Biochemist: What is the target, and where does the binder sit?

Structural biologist: It is a VRR-NUC domain-containing protein. A nanobody is modelled against a largely helical site that mixes charged and hydrophobic side chains. All structures and binding changes here are computed predictions, not measurements.

Biochemist: Here is the target sequence: MRHLEDNLQKSIIKYWDLKYPKWKKRLACVPNGGKRNAIEAAKFKQMGVRAGFPDLILLIPNKFYPFCGIELKIKTGRQSEHQKEYQKEFESIGAKYVVVRSLDEFIKVVNDYLKYV

And the starting nanobody, numbered sequentially rather than by an antibody scheme: QVQLQESGGGLVQAGGSLRLSCAVSGIIFSAYHFYWYRQAPGKQRELVAIIISTGTTIYADSAKGRFTISRDNTKNTVYLQMDNLKPEDTAVYYCNALAGDRDYWGQGTQVTVSS

Modelled complex:
């Protein structure tokens, strides 16, 4: 289940780095998932890892938004309650939040976003 | 069970052309994106071109205008047409796909461009 989202994320990063090498640092992963034992999970929570934070952040401002949070889901996946809360947090400060389910969808969303840079 | 097999490499003079092929089996070809990488001696493997499942292509700066990635969904084959070859294009070229939870790589095909 998480494996398919990891492949989607890898494909997105491969696309981004090839298409926008000058902006490589503008798209970055927020590692808030993965397998952790209970001790590691407690430590990361104490260090500020927050459930539901978007998988990727696009740090490019455009005419309408200061940045874009990107949540990755496979076809049948739904936002968790924590992810819905983070969507509200992003939107409350005027940031864009998107759910992306394929590389094609990512390309369309980013092309539209970058039109207003 | 996923298999990628490159062919079409060889020795060519600068300014010449080669067409690489990557035969793919073990997946539903039309649903996947494919990648060409290359690795010159003593260098890190580098991404050269992407073709996504819908046919959109993306190229490294070093390949733009000279290389063309394409796919034939009826033959389950990915191609890299390389024109106006330069000695710095000398490398082993690899076909790659992300399927299931893994990267799959072909064995590679050698391209050698003499001046």
């Amino acid at each position: 289940m998480r494996h398919l989202e990891d492949n989607l994320q890898k494909s997105i990063i491969k696309y981004w780095d090839l298409k926008y090498p000058k902006w490589k640092k503008r798209l970055a992963c927020v590692p808030n998932g993965g397998k952790r034992n209970a001790i590691e999970a407690a430590k990361f929570k104490q260090m500020g890892v927050r459930a539901g934070f978007p998988d990727l952040i696009l740090l490019i401002p455009n005419k309408f938004y200061p940045f874009c949070g990107i949540e990755l889901k496979i076809k049948t996946g739904r936002q968790s309650e924590h992810q819905k809360e983070y969507q509200k947090e992003f939107e409350s400060i005027g940031a864009k939040y998107v759910v992306v389910r394929s590389l094609d969808e990512f390309i369309k969303v980013v092309n539209d976003y970058l039109k207003y840079v | 069970q996923v298999q990628l097999q490159e062919s079409g490499g060889g020795l060519v003079q600068a300014g010449g052309s080669l067409r690489l092929s990557c035969a793919v089996s073990g997946i539903i070809f039309s649903a996947y994106h494919f990648y060409w990488y290359r690795q010159a001696p003593g260098k890190q493997r580098e991404l050269v071109a992407i073709i996504i499942s819908t046919g959109t292509t993306i190229y490294a700066d070093s390949a733009k205008g000279r290389f063309t990635i394409s796919r034939d969904n009826t033959k389950n084959t990915v191609y890299l047409q390389m024109d106006n070859l330069k000695p710095e294009d000398t490398a082993v070229y690899y076909c790659n796909a992300l399927a299931g939870d893994r990267d799959y790589w072909g064995q590679g095909t050698q391209v050698t461009v003499s001046s």

What does the nanobody substitution set Ile50Val/Asn96Gly/Leu98Pro/Gly100Asp do?

Structural biologist: It ranks far lower than the start. Originally, Ile50 in CDR2 touches target Leu18. In CDR3, Leu98 lies against target Lys10, Ser11 and Lys14, while Asn96 and the Gly100 backbone hydrogen-bond to target Lys14 and Asn7, respectively. The variant cannot be placed reliably, so its contacts are unknown.

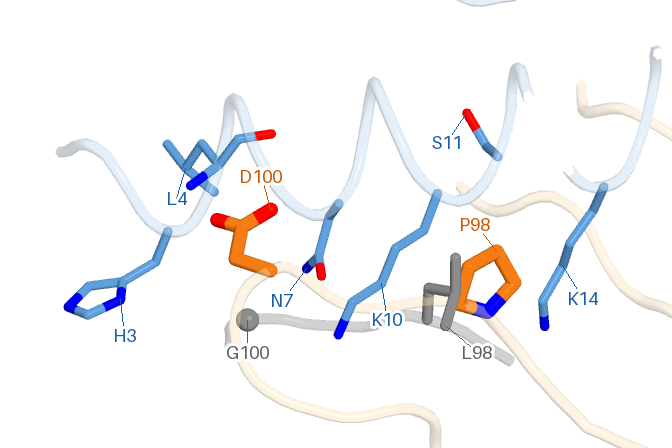
Leu98Pro/Gly100Asp overlaid on the earlier pose near target Asn7, Lys10 and Lys14, with old side chains gray, new ones orange and target residues blue. Throughout, dashed lines are the polar contacts of just the one model drawn; the text follows the consensus of the predictions, so the two can differ.

Biochemist: What about His33Tyr/Ser53Ile/Thr54Ile/Ile58Ala?

Structural biologist: This step is predicted to be very damaging. In the start, His33 in CDR1 meets target Leu103, Thr54 hydrogen-bonds to target Asp104, and Ile58 rests against target Tyr15, Leu18 and Lys19. Binder Ser53 has no steady partner. Isoleucine lacks threonine's hydroxyl, but without a dependable pose the cause stays open.

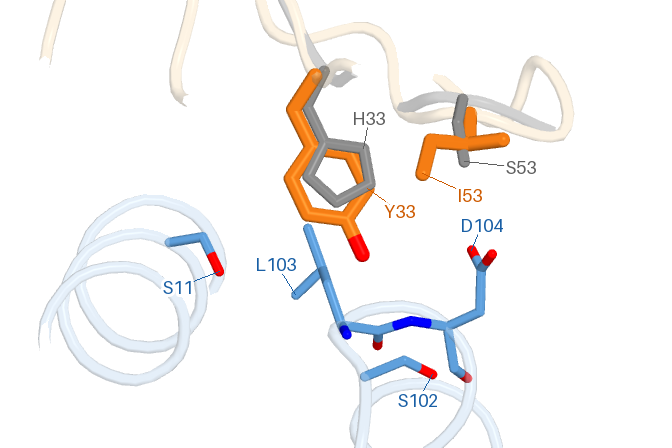
His33Tyr/Ser53Ile overlaid on the earlier pose near target Leu103 and Asp104.

Biochemist: And Thr54Ser/Leu98Glu?

Structural biologist: It ranks far lower, with no trustworthy placement. Serine keeps a hydroxyl, so suspicion falls more on glutamate, which may replace leucine's nonpolar contact poorly despite the nearby target lysines.

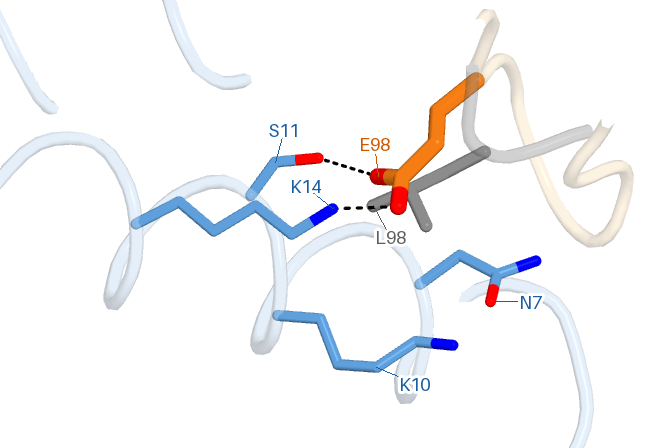
Leu98Glu beside target Lys10, Ser11 and Lys14.

Biochemist: How does Ile50Gln/Leu98Arg fare?

Structural biologist: It is predicted to diminish binding sharply. Both hydrophobic side chains become polar, and arginine would bring positive charge toward target Lys10 and Lys14. Repulsion is plausible, though the pose is uncertain.

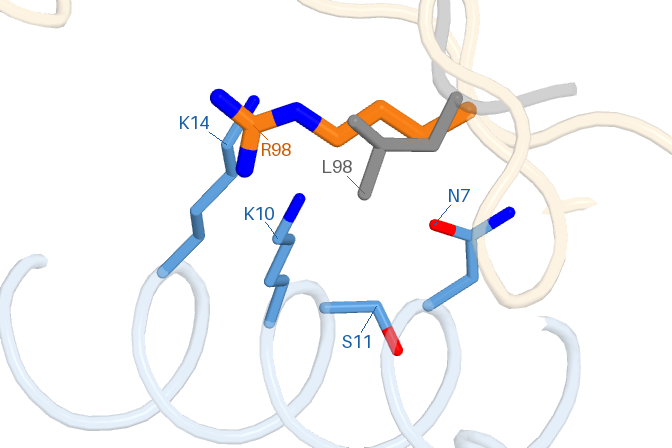
Leu98Arg overlaid on the earlier pose near target Lys10 and Lys14.

Biochemist: And Asn96Asp/Leu98Tyr?

Structural biologist: This also ranks far lower. Aspartate could in principle pair with target Lys14, while tyrosine may be too bulky for leucine's place, but no reliable geometry supports either idea.

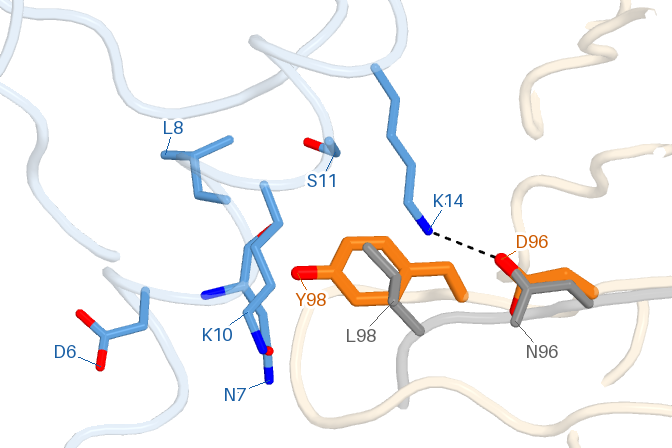
Asn96Asp/Leu98Tyr near target Lys10, Ser11 and Lys14.

Biochemist: What does Ile58Val do?

Structural biologist: It ranks higher and becomes the running best. Valine, one carbon smaller, still nestles against target Tyr15, Leu18 and Lys19. The smaller branched side chain seems sufficient, although the unchanged partners do not explain the gain.

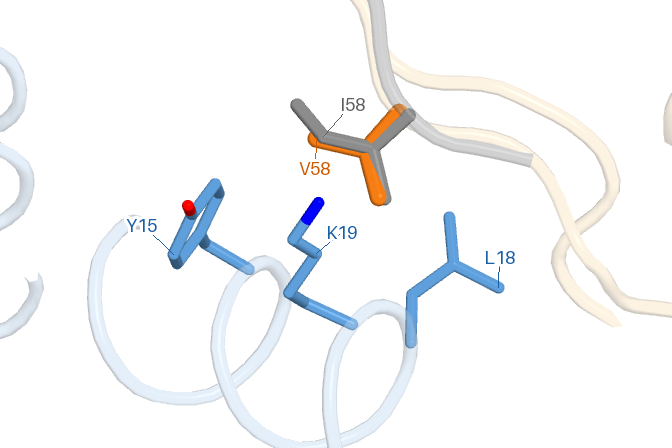
Ile58Val beside target Tyr15, Leu18 and Lys19.

Biochemist: What about adding Ile52Thr/Ala99Gly?

Structural biologist: The pair is predicted to be advantageous and is carried forward. Thr52 keeps isoleucine's contact with target Leu103 but loses target Ile107, and position 99 still only grazes target Asn7. That asparagine gains contact with binder Leu98 and a hydrogen bond to the binder's Asp101 backbone, while binder Asp103 loses its salt bridge to target Lys14. Glycine may let CDR3 settle differently, but neither substitution is tested alone.

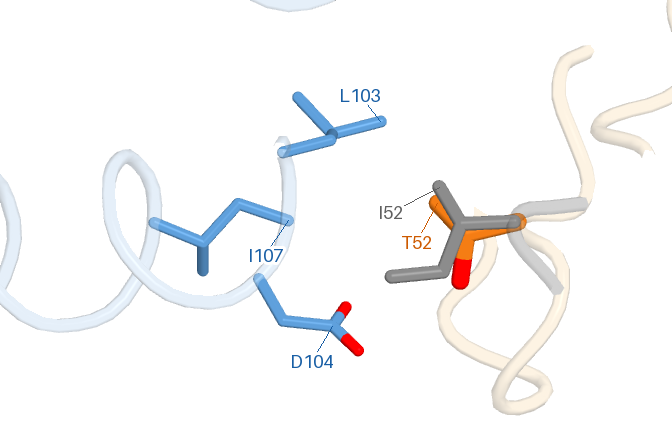
Ile52Thr near target Leu103, Asp104 and Ile107.

Biochemist: And Ile50Asp?

Structural biologist: It ranks far below the running best. Isoleucine lies against target Lys14 and Leu18, whereas aspartate only brushes target Tyr15 and Leu18. As a lone substitution, it suggests that this spot needs nonpolar bulk, even with a lysine nearby.

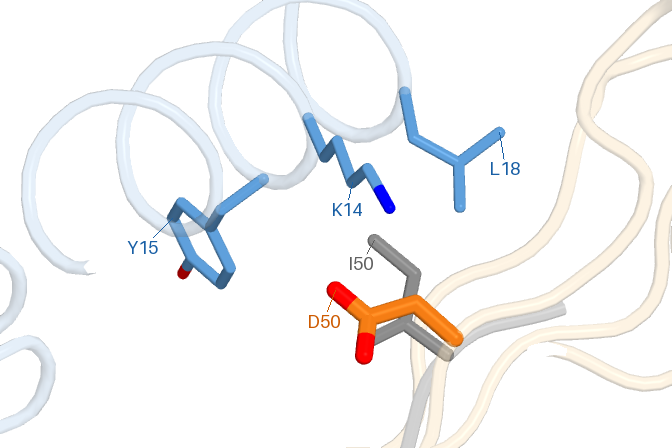
Ile50Asp near target Lys14, Tyr15 and Leu18.

Biochemist: How about Tyr35Trp/Asp101Pro?

Structural biologist: That step is predicted to be strongly damaging. Tryptophan keeps tyrosine's contact with target Lys14 and adds target Ser11. Proline retains target Leu4 and the backbone bond to target Asn7, but loses target His3. Binder Thr52 and Ser53 gain hydrogen bonds to target Asp104, and binder Leu47 reaches target Lys14. However, binder Ile50 and Asn96 let go of that lysine, and binder Leu98 loses target Lys10. The larger ring may displace its neighbours.

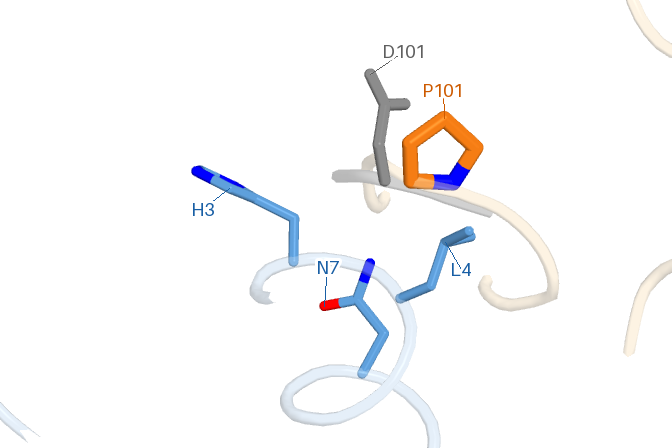
Asp101Pro beside target His3, Leu4 and Asn7.

Biochemist: What happens with Tyr35Gln/Leu98Ser?

Structural biologist: It ranks much lower. Gln35 hydrogen-bonds to target Lys14, and binder Asp103 regains its salt bridge there. But where leucine covers target Asn7, Lys10, Ser11 and Lys14, serine scarcely reaches the latter two. The added polar bonds apparently cannot replace the lost packing.

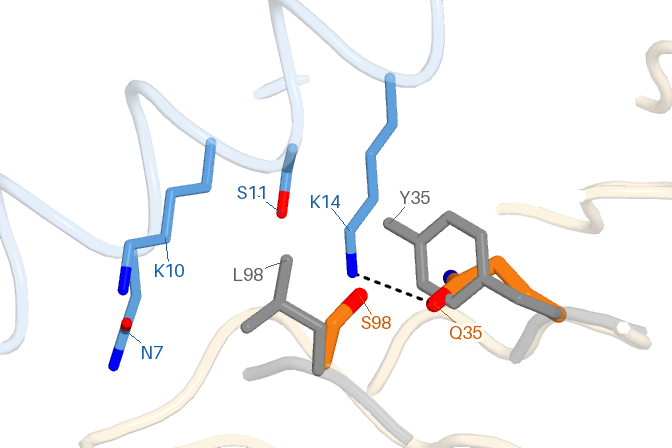
Tyr35Gln/Leu98Ser near target Asn7, Lys10, Ser11 and Lys14.

Biochemist: And His33Phe/Leu98Asn/Gly99Gln/Gly100Ile?

Structural biologist: These are predicted to diminish binding greatly, and no convincing pose emerges. Besides altering a partner of target Leu103, they remove the CDR3 leucine and the flexible glycines near target Asn7. Any of these could matter.

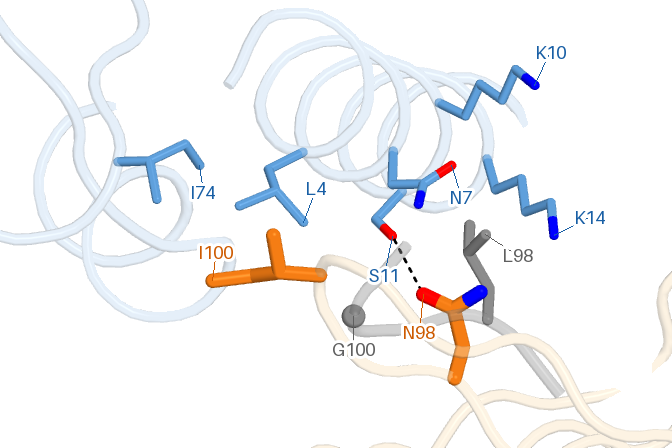
Leu98Asn/Gly100Ile near target Asn7, Lys10 and Lys14.

Biochemist: What of Tyr35Leu/Thr52Ile/Thr54Gly/Gly99Ser?

Structural biologist: It ranks far lower. The ring against target Lys14 and the hydroxyl beside target Asp104 both disappear, which may contribute, but the placement is too uncertain to show new contacts.

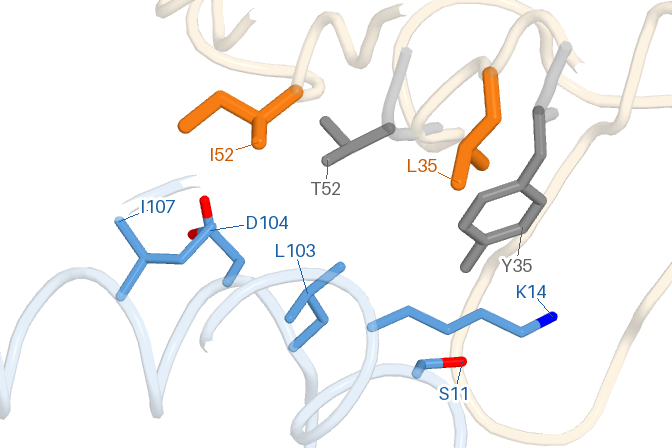
Tyr35Leu/Thr52Ile near target Lys14, Leu103 and Asp104.

Biochemist: And Tyr35Glu/Gly100Gln?

Structural biologist: The pair is predicted to be very damaging. Glu35 forms a salt bridge with target Lys14, Gln100 keeps the backbone bond to target Asn7, and binder Thr52 and Ser53 gain hydrogen bonds to target Asp104. Yet binder Asn96 loses its bond to target Lys14, and binder Leu98 leaves target Lys10 and Lys14. Enclosing that lysine at 14 may matter more than pairing its charge.

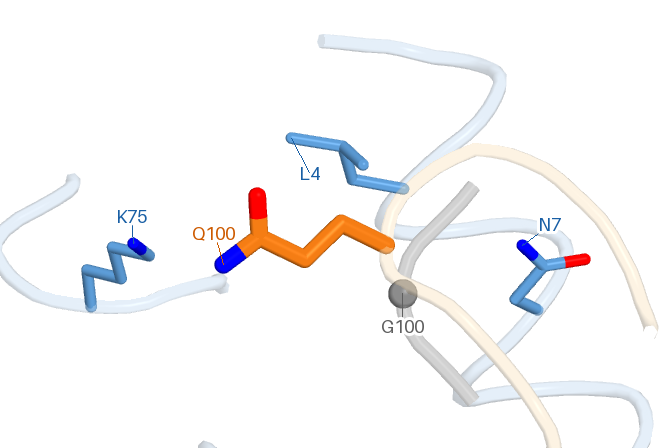
Gly100Gln near target Leu4, Asn7 and Lys75.

Biochemist: How does Ala31Leu/Thr54Ser/Thr56Ile/Asp103Glu fare?

Structural biologist: It is predicted to boost binding and becomes the running best. Position 56, previously without a steady partner, now sets isoleucine against target Ile107. Glu103 forms salt bridges with target Lys10 and Lys14, where the shorter aspartate only skims the former. Ser54 keeps the hydrogen bond to target Asp104 with less packing, and position 31 still makes no lasting contact. Longer reach and added hydrophobic contact are plausible reasons, but cannot be separated.

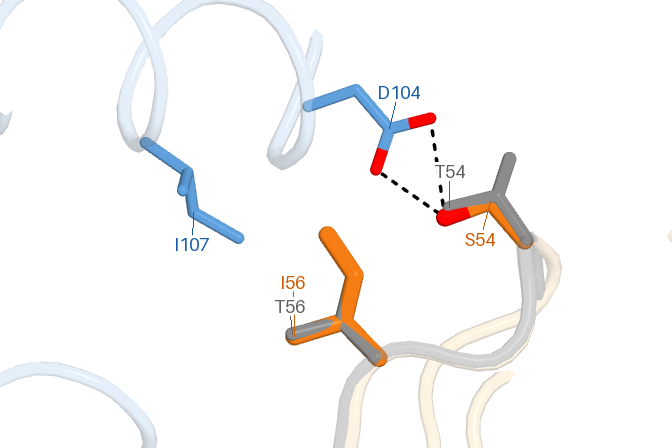
Thr54Ser/Thr56Ile beside target Asp104 and Ile107.

Biochemist: What about Ile56Ser/Leu98Ala?

Structural biologist: It ranks far lower. Ser56 hardly reaches target Asp104 and Ile107, and Ala98 holds none of leucine's contacts. Binder Tyr35, Ile50 and Asn96 also release target Lys14. CDR2 gains contacts with target Asp104, apparently too little to offset shrinking both hydrophobic side chains.

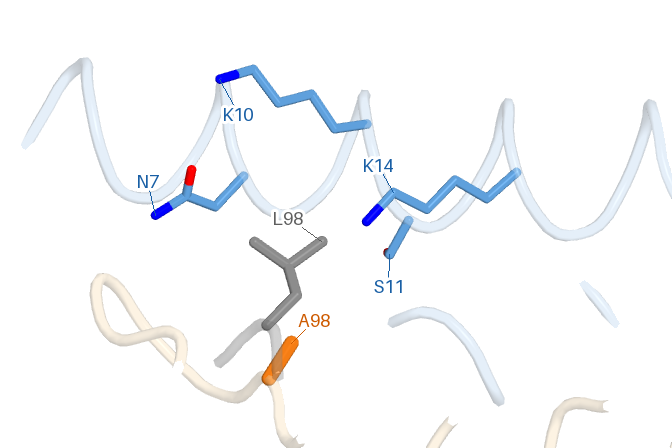
Leu98Ala near target Asn7, Lys10, Ser11 and Lys14.

Biochemist: And Arg102Ile?

Structural biologist: It is predicted to be tolerated, ranking about the same, so the running best keeps arginine. Either side chain only grazes target Asn7, which may explain the indifference.

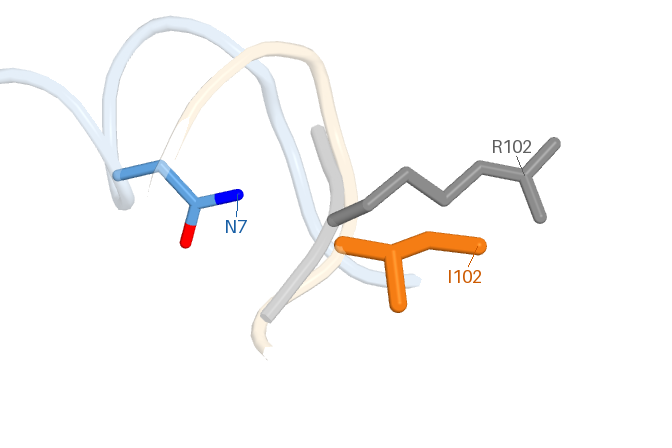
Arg102Ile near target Asn7.

Biochemist: Which design comes out best overall?

Structural biologist: The one carrying Ala31Leu/Ile52Thr/Thr54Ser/Thr56Ile/Ile58Val/Ala99Gly/Asp103Glu. It ranks far higher than the start, with a confidently predicted interface: QVQLQESGGGLVQAGGSLRLSCAVSGIIFSLYHFYWYRQAPGKQRELVAIITSSGITVYADSAKGRFTISRDNTKNTVYLQMDNLKPEDTAVYYCNALGGDREYWGQGTQVTVSS

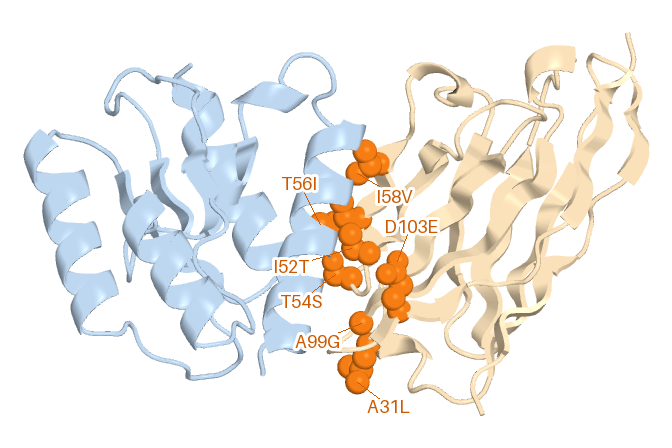
The final complex, with the target pale blue, the binder pale orange and side chains that differ from the start as orange spheres.

Biochemist: So what does this target want from a binder?

Structural biologist: The predictions favor surrounding target Lys14, whose side chain offers both a hydrocarbon stem and a charged tip. Binder Tyr35, Ile50 and Leu98 supply packing, Tyr37 and Asn96 supply hydrogen bonds, and Glu103 supplies negative charge. Around target Leu18, they favor the aliphatic binder residues Leu47, Ile50 and Val58.

The best model also sets binder His33 and Thr52 against target Leu103, hydrophobic Ile56 against target Ile107, and small, polar Ser54 beside target Asp104. The CDR3 backbone at 100 and 101 bonds to target Asn7.

The predictions argue against aspartate at binder position 50, and against replacing Leu98 or Tyr35, though those two only ever change alongside other residues. Extra polar bonds appear to be a poor trade when they come with lost packing around target Lys14.